# Mutating a minibinder against OsmC

The target was osmotically inducible protein OsmC from Bacteroidota.

Target sequence: MDIKISMSYIDDEKFSVKNNSGNNLIVDMYAENKKEHMSPMELLLSALTTCAAVDIVSMIKKRRRDFKDIKAISSGKRVDDSPRYYKSIDIKYLIFSSDLKDNEAERFISLAISKYCSVGATIRPDTILNHCFEIIRD

Starting binder sequence: GYAYFFRRPDELQAQYEQAVGAGDEAAQENVEMEVDILGYEMDRALLTDPVQDRALLRRTRQRLARLVSLNPGSKDLRDAYAEVLAQ

Folding the sequences together gives this model.
Amino acid sequence: MDIKISMSYIDDEKFSVKNNSGNNLIVDMYAENKKEHMSPMELLLSALTTCAAVDIVSMIKKRRRDFKDIKAISSGKRVDDSPRYYKSIDIKYLIFSSDLKDNEAERFISLAISKYCSVGATIRPDTILNHCFEIIRD
Amino acid sequence: GYAYFFRRPDELQAQYEQAVGAGDEAAQENVEMEVDILGYEMDRALLTDPVQDRALLRRTRQRLARLVSLNPGSKDLRDAYAEVLAQ
Repeated sequence: MDIKISMSYIDDEKFSVKNNSGNNLIVDMYAENKKEHMSPMELLLSALTTCAAVDIVSMIKKRRRDFKDIKAISSGKRVDDSPRYYKSIDIKYLIFSSDLKDNEAERFISLAISKYCSVGATIRPDTILNHCFEIIRD
Repeated sequence: GYAYFFRRPDELQAQYEQAVGAGDEAAQENVEMEVDILGYEMDRALLTDPVQDRALLRRTRQRLARLVSLNPGSKDLRDAYAEVLAQ
């Protein structure tokens, strides 16, 4: 029922994280020139982007549209003052489908981000979540 | 809450009837999309509940979603949706 993770120290800015299923990843907060792993703030973007993508793909398939692939680019702007939480997040989805309609993609993405996504519901309500998309046809 | 799932079929039925009466094919197709979205939302609700017979609920959900997709204005179909969601 409960989701659990464990963390272990590797270095002052580097940590190992694993779940109860045996999956693991490394997190670091090194400056860009030494960065080797995703930072906590990047993992938050990753969680949001992938959580919404699950719902988007499911709705495309429920609509019986041809789903071939999905990709995304996400970015976030942070406030200047500490703690520097996300002021806004922008997500662009690239959806590969021969017959998905623009109005359908818009509807599915909006619902996924604003209504269904548990990660989106967990972030601060004053963080602005923006989205757009492009459908790549054959 | 299930209140949304109870009221949404009535809203979609009214929209479908209006679209048919106006001969508006784009509006008809939009209602069909919204019915599929409702079916997905019901799928999610059934998967997140502690349900003793998920196979039965899944089969019932599939039949209801198909019936809604084919007959979006049917009162009987809306009643079936409400019944499945109560389980």

All structures and effects on binding below were computed predictions rather than measurements.

## Step 1: R44Y

Next to the running best, here the starting design, the R44Y variant was predicted to bind far worse. Arg44, on binder helix 2, had formed a salt bridge with target Asp55 and rested against target Tyr116. With tyrosine there, the binder could not be placed reliably. Probably a rigid, neutral ring was a poor substitute for a flexible positive side chain facing an aspartate. The mutation was dropped.

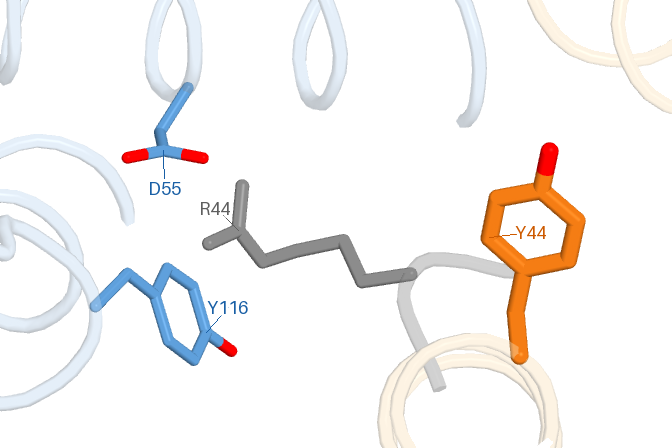
R44Y laid onto the earlier design's pose, with the old side chain gray, the new one orange and target Asp55 and Tyr116 blue. The close-ups each come from a single predicted structure, whose polar contacts are dashed; the text counts only contacts that most of the models share.

## Step 2: D36S and E41D

Against the target, the D36S/E41D variant was modelled as performing on par with the running best. On helix 2, Ser36 still lay against target Lys62 and Arg63 but lost the aspartate's salt bridges to target Arg63 and Arg64. Binder Asp41, though shorter than glutamate, kept the salt bridge to target Lys115 and both the hydrogen bond and the packing with target Tyr116. The charge at 36 seemed dispensable, at least in this pairing. Neither mutation was kept.

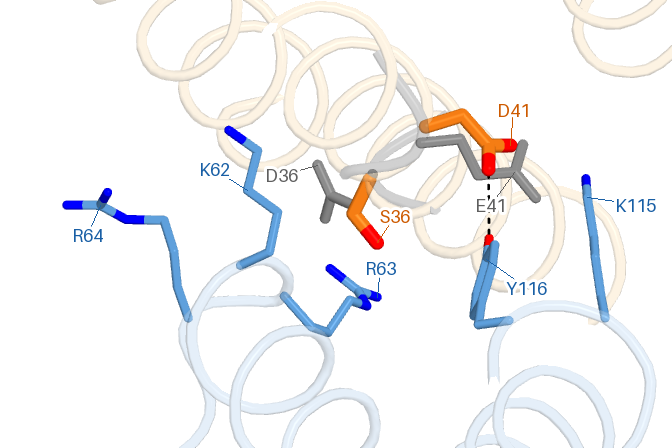
D36S and E41D with target Lys62, Arg63, Arg64, Lys115 and Tyr116.

## Step 3: E32N and D36A

My guess from the prediction was that E32N with D36A greatly weakened binding. On helix 2, Glu32 had only grazed target Arg63, while Asp36 had engaged target Lys62, Arg63 and Arg64. The binder now sat differently, and neither new residue held a consistent contact. Removing two negative charges beside a positive patch may have been too much, though I could not apportion the blame. Both mutations were discarded.

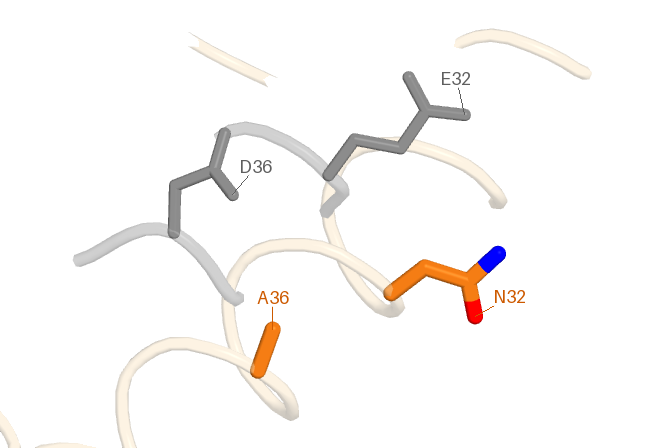
D36A and E32N, with the old binder laid onto the new pose.

## Step 4: R44K

There was reason to expect that R44K made binding neither stronger nor weaker. Lysine preserved the salt bridge from helix 2 to target Asp55 and the contact with target Tyr116. Set beside the tyrosine result, this suggested that the site needed a positive charge on a long, flexible chain, which either basic residue could supply. The running best retained Arg44.

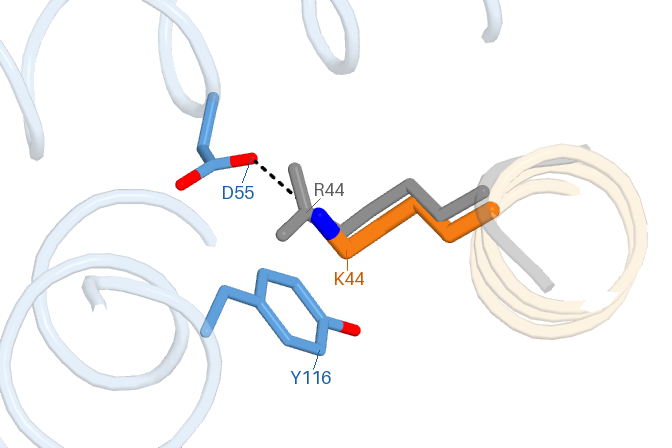
R44K beside target Asp55 and Tyr116.

## Step 5: E29D

Scoring E29D suggested unchanged binding in the model. Glu29, on helix 2, had paired with target Lys101, and aspartate made the same salt bridge. The flexible lysine could presumably accommodate an acid one methylene shorter. The mutation was not carried forward.

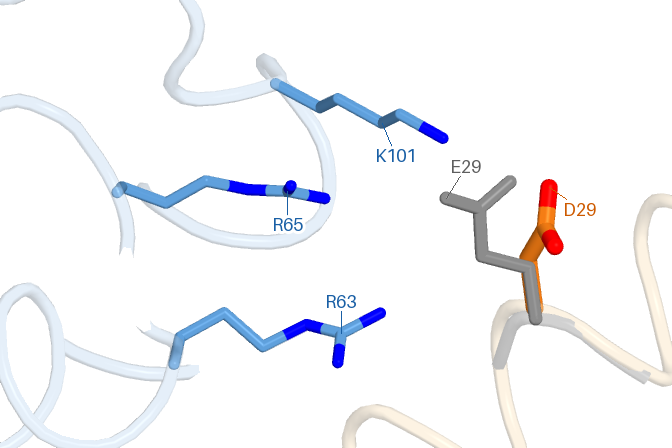
E29D with target Arg63, Arg65 and Lys101.

## Step 6: E34K and E41V

Compared with the running best, the E34K/E41V variant was predicted to bind much more weakly. On helix 2, Glu34 had formed a salt bridge with target Arg107, and Glu41 had paired with target Lys115 and hydrogen-bonded to target Tyr116. No trustworthy arrangement emerged for the variant. Lysine would have set like charges together, and valine could make none of glutamate's polar interactions, so either might have been responsible. Both were rejected.

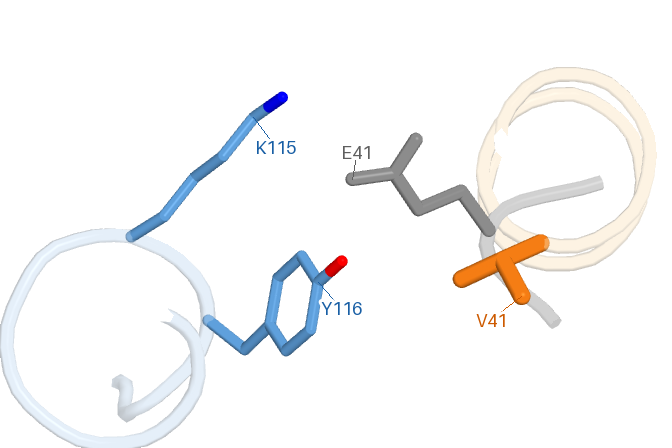
E41V laid onto the earlier design's pose, near target Lys115 and Tyr116.

## Step 7: D53S

Against the target, the D53S variant performed better than the running best in the prediction. Position 53 lay on binder helix 3, and neither aspartate nor serine made lasting contact with the target, so the contacts did not explain the gain. The variant became the running best.

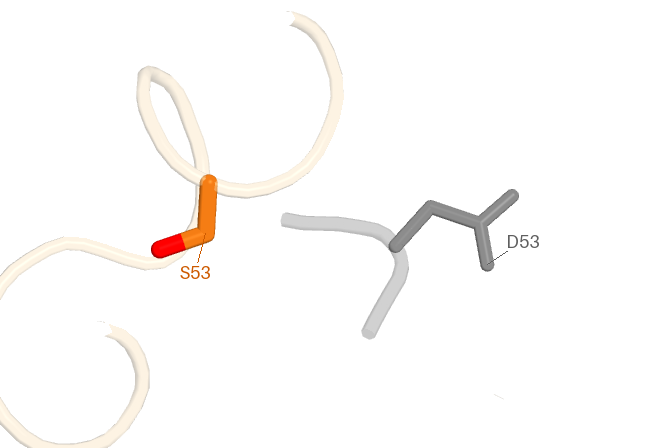
D53S, with the old binder laid onto the new pose.

## Step 8: D36T

My reading of the model was that D36T weakened binding. Thr36 stayed against target Lys62 and Arg63 but lacked the salt bridges to target Arg63 and Arg64. Elsewhere, binder Met33 and Asp76 lost interactions with target Arg63, and binder Asp79 stopped packing against target Arg64. Binder Glu83 gained packing with target Lys62 and Arg64, plus a backbone hydrogen bond to that lysine.

Since serine had been tolerated here alongside E41D, lost charge seemed an incomplete explanation. Threonine's branched shape, less comfortable in a helix, may have contributed. Asp36 stayed.

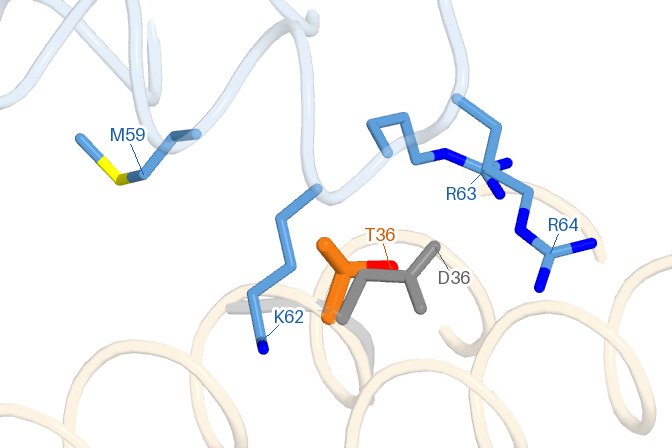
D36T among target Met59, Lys62, Arg63 and Arg64.

## Step 9: D43E

There was reason to expect weaker binding with D43E. Both acids formed a salt bridge from helix 2 to target Lys62, so the contacts offered no clear cause. The longer side chain may have been more costly to hold in place, but that was only conjecture. The running best kept Asp43.

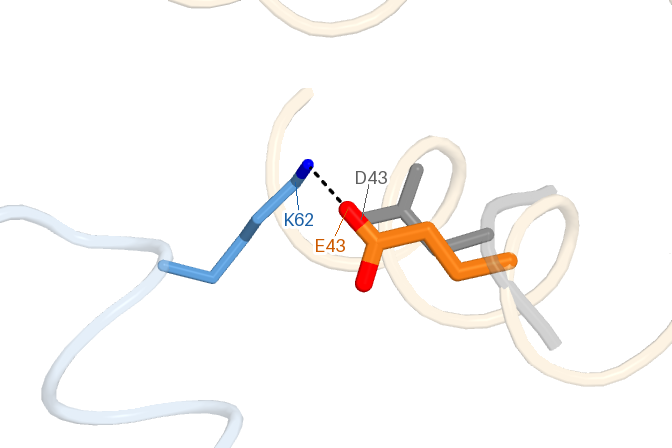
D43E beside target Lys62.

## Step 10: Q62E

Scoring Q62E pointed to no change in predicted binding. Binder position 62, on helix 3, had no persistent contact with the target as either glutamine or glutamate. The added negative charge apparently had no partner across the interface, and the mutation was left out.

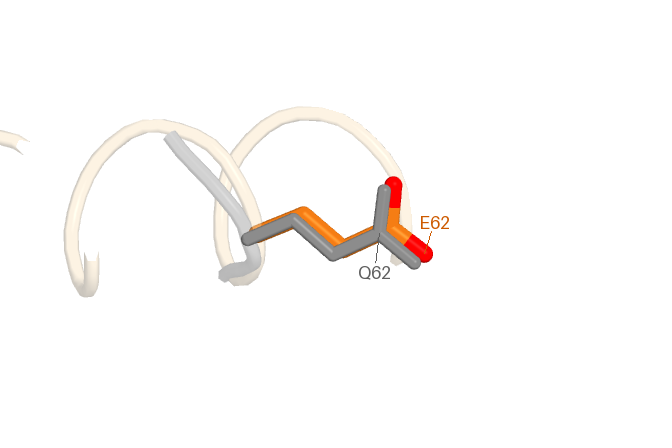
Close-up of Q62E on the binder.

## Step 11: E29Q and I37L

Next to the running best, the E29Q/I37L variant was computed to bind far worse. On helix 2, Glu29 had paired with target Lys101, while Ile37 had nestled against target Arg107, Phe108 and Leu111. The variant's placement was too uncertain to read contacts from. Although both swaps were conservative, one removed a charge and the other moved a branch point within a hydrophobic contact. Their effects could not be separated, and neither was kept.

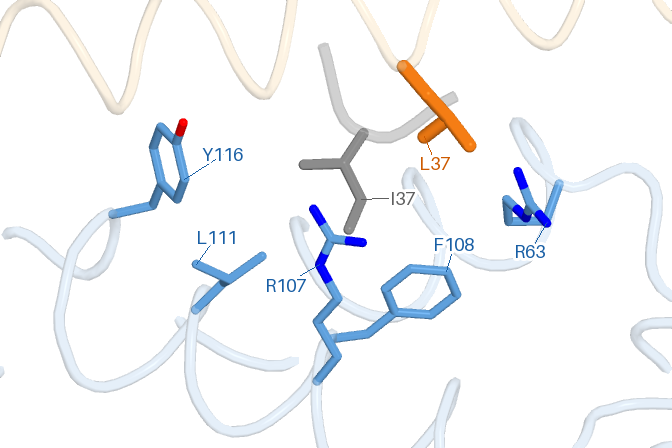
I37L with target Arg63, Arg107, Phe108, Leu111 and Tyr116.

## Step 12: G39L

Against the target, the G39L variant was predicted to outperform the running best. Position 39, on helix 2, only brushed target Lys62 before and after, so no new contact accounted for the result. Leucine favors helices much more than glycine does, and it may have steadied the helix that carried most of the interface. G39L joined D53S in the running best.

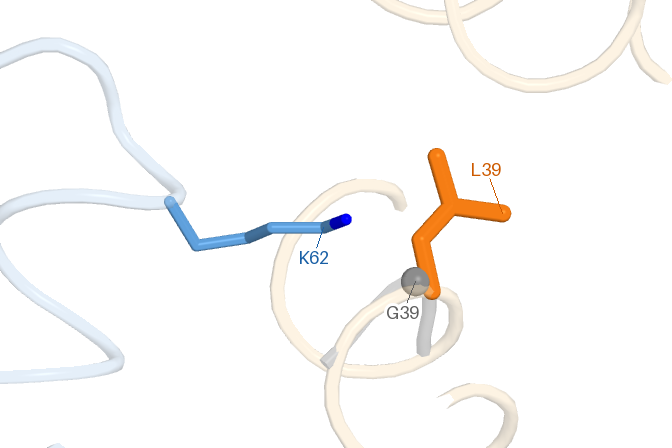
G39L near target Lys62.

## Step 13: E83Q

My guess from the model was that E83Q left binding unchanged. Glu83, on binder helix 4, had leaned on target Lys62 and formed a salt bridge with it, whereas glutamine only skimmed target Lys62 and Arg64. The bridge seemed expendable, perhaps because binder Asp43 also paired with that lysine. The mutation was not adopted.

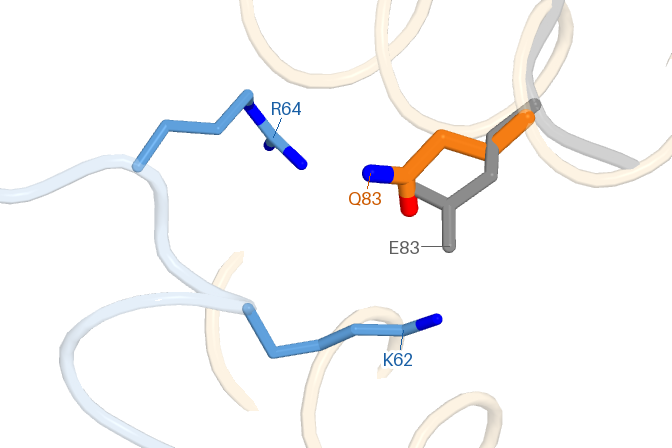
E83Q with target Lys62 and Arg64.

## Step 14: M33Q and E83W

There were grounds to expect that M33Q with E83W made binding weaker. Met33, on helix 2, had fitted against target Arg63, Glu104, Arg107 and Phe108. Glutamine kept the contacts with Arg63 and Glu104 and added a hydrogen bond to target Asn103, but lost Arg107 and Phe108. Binder Trp83 still lay against target Lys62, without a salt bridge.

Binder Asp43 also lost its bridge to that lysine, and binder Glu29 came close to the like charge of target Glu104. Poorer hydrophobic packing and poorer charge pairing were both plausible causes. Both mutations were dropped.

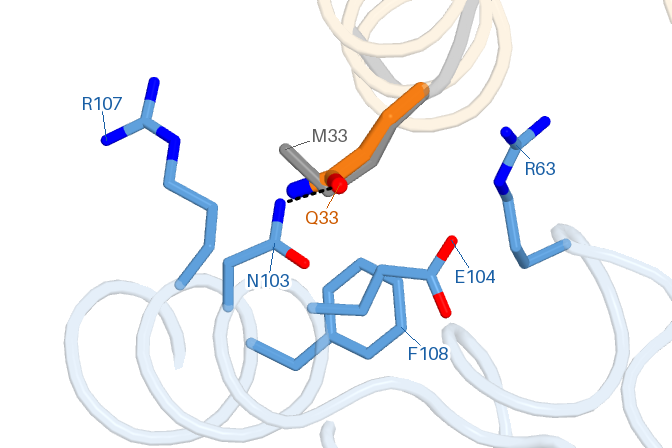
M33Q with target Arg63, Asn103, Glu104, Arg107 and Phe108.

## Step 15: E29D

Scoring E29D, now alongside D53S and G39L, again suggested unchanged binding in the model. This time the shorter acid lost the salt bridge to target Lys101 and made only glancing contact with it and with target Arg63. I inferred that this bridge contributed little by itself. Glu29 remained in the running best.

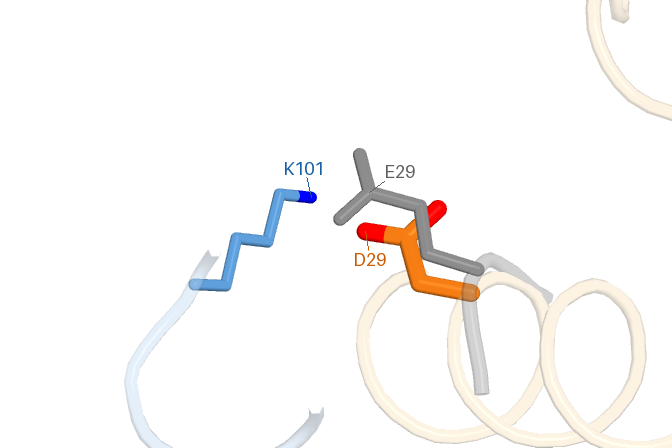
E29D near target Lys101.

## Step 16: E34P and R44N

Relative to the running best, the E34P/R44N variant was predicted to bind far worse. Binder Glu34 and Arg44 had formed salt bridges with target Arg107 and Asp55 respectively, and the variant yielded no dependable model of the complex. Proline could have distorted helix 2 as well as removing a charge, while asparagine was neutral and much shorter than arginine. Either could have done the damage, and both were discarded.

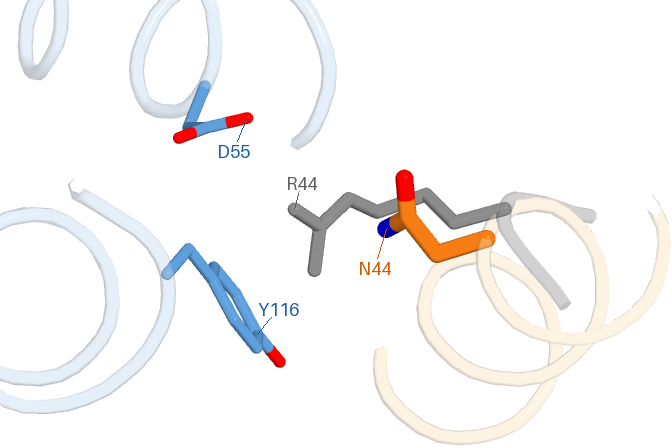
R44N with target Asp55 and Tyr116.

## Step 17: P9L and R44K

Against the target, the P9L/R44K variant was modelled as performing better than the running best. Position 9, on binder helix 1, had no regular target contact with either residue. Binder Lys44 kept the salt bridge to target Asp55 but no longer rested on target Tyr116. Elsewhere, binder Tyr4 gained a hydrogen bond to target Lys115, binder Arg8 no longer sat near the like charge of target Arg107, and binder Asp79 lost a salt bridge to target Arg64.

Replacing proline may have let helix 1 settle more favorably. R44K alone had been neutral, but on an earlier design, so the credit belonged to the pair. Both entered the running best.

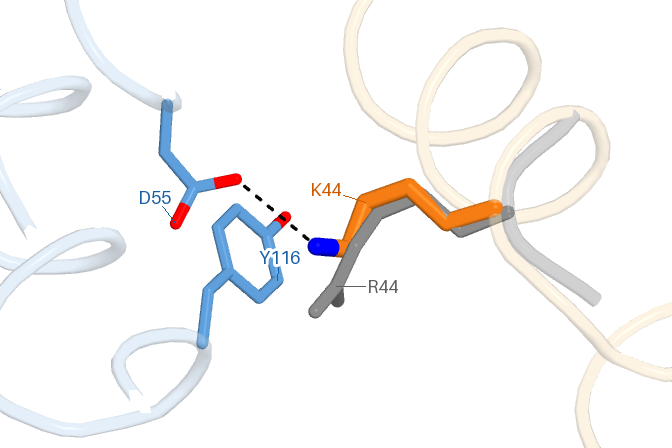
R44K with target Asp55 and Tyr116.

## Step 18: D76S

My reading of the prediction was that D76S left binding about the same. Asp76, on binder helix 4, had formed salt bridges with target Arg63 and Arg64. Serine replaced them with hydrogen bonds and kept a backbone hydrogen bond to target Arg64, while binder Asp79 regained its salt bridge to that arginine. These interactions probably made up for the missing charge. The running best kept Asp76.

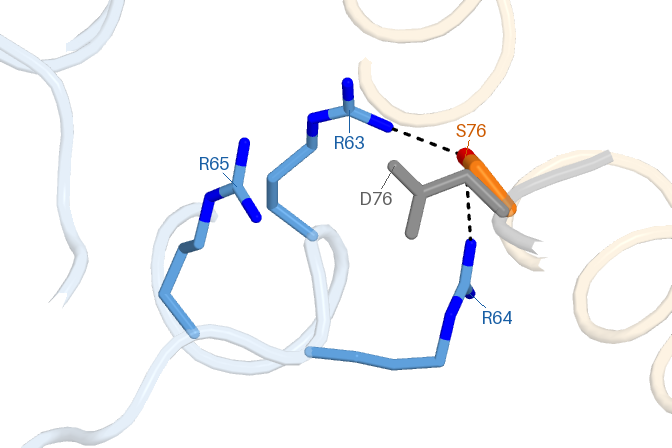
D76S with target Arg63, Arg64 and Arg65.

## Step 19: K44R and A82R

There was reason to expect that K44R with A82R made binding neither stronger nor weaker. Binder Arg44 kept the salt bridge to target Asp55, restored packing against target Tyr116 and hydrogen-bonded to that tyrosine's backbone. Position 82, on helix 4, had no stable target contact before or after, and binder Asp76 gained a salt bridge to target Arg65. The extra contacts brought no net predicted benefit, and neither mutation was kept.

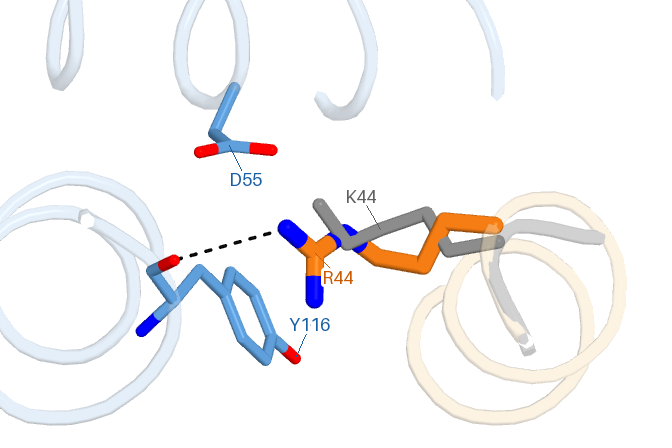
K44R beside target Asp55 and Tyr116.

## The final design and what the target favored

The overall best design carried P9L, G39L, R44K and D53S. It was predicted to bind far better than the starting design, with a confidently modelled interface.

Final binder sequence: GYAYFFRRLDELQAQYEQAVGAGDEAAQENVEMEVDILLYEMDKALLTDPVQSRALLRRTRQRLARLVSLNPGSKDLRDAYAEVLAQ

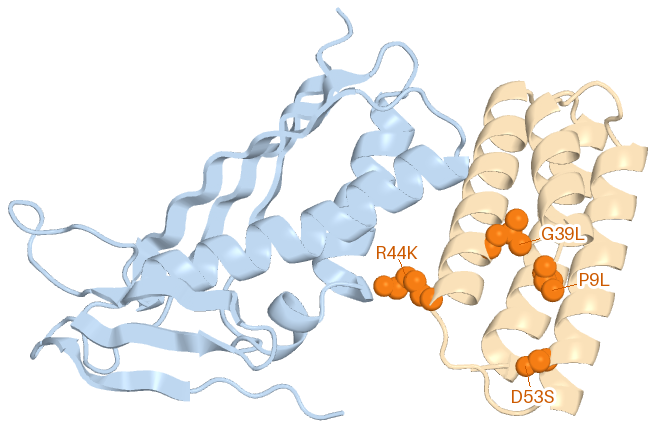
The whole final complex, with the target pale blue, the binder pale orange and side chains that differ from the start as orange spheres.

The predictions favored a helix with a hydrophobic center surrounded mostly by acids. On binder helix 2, Met33 and Ile37 covered target Phe108, with Ile37 also reaching target Leu111. Binder Tyr40, which was never mutated, lay against target Ser58, Met59 and Tyr116 and hydrogen-bonded to target Asp55.

Around that center, binder Glu34 paired with target Arg107, binder Asp36 with target Arg63 and Arg64, and binder Glu41 with target Lys115. Facing target Lys62, binder position 43 did better with aspartate than glutamate. Binder position 44 called for the opposite charge, lysine or arginine, to meet target Asp55. Binder positions 29, 76 and 83 were more forgiving, accepting aspartate, serine and glutamine respectively.

The predictions argued against neutral residues at 44 and against threonine at 36. Paired mutations also warned against stripping several charges from helix 2, putting lysine or proline at 34, or disturbing Met33 and Ile37. The predicted gains came with the main side-chain chemistry preserved and with changes at positions that made little or no target contact, including leucine in place of a helical glycine or proline.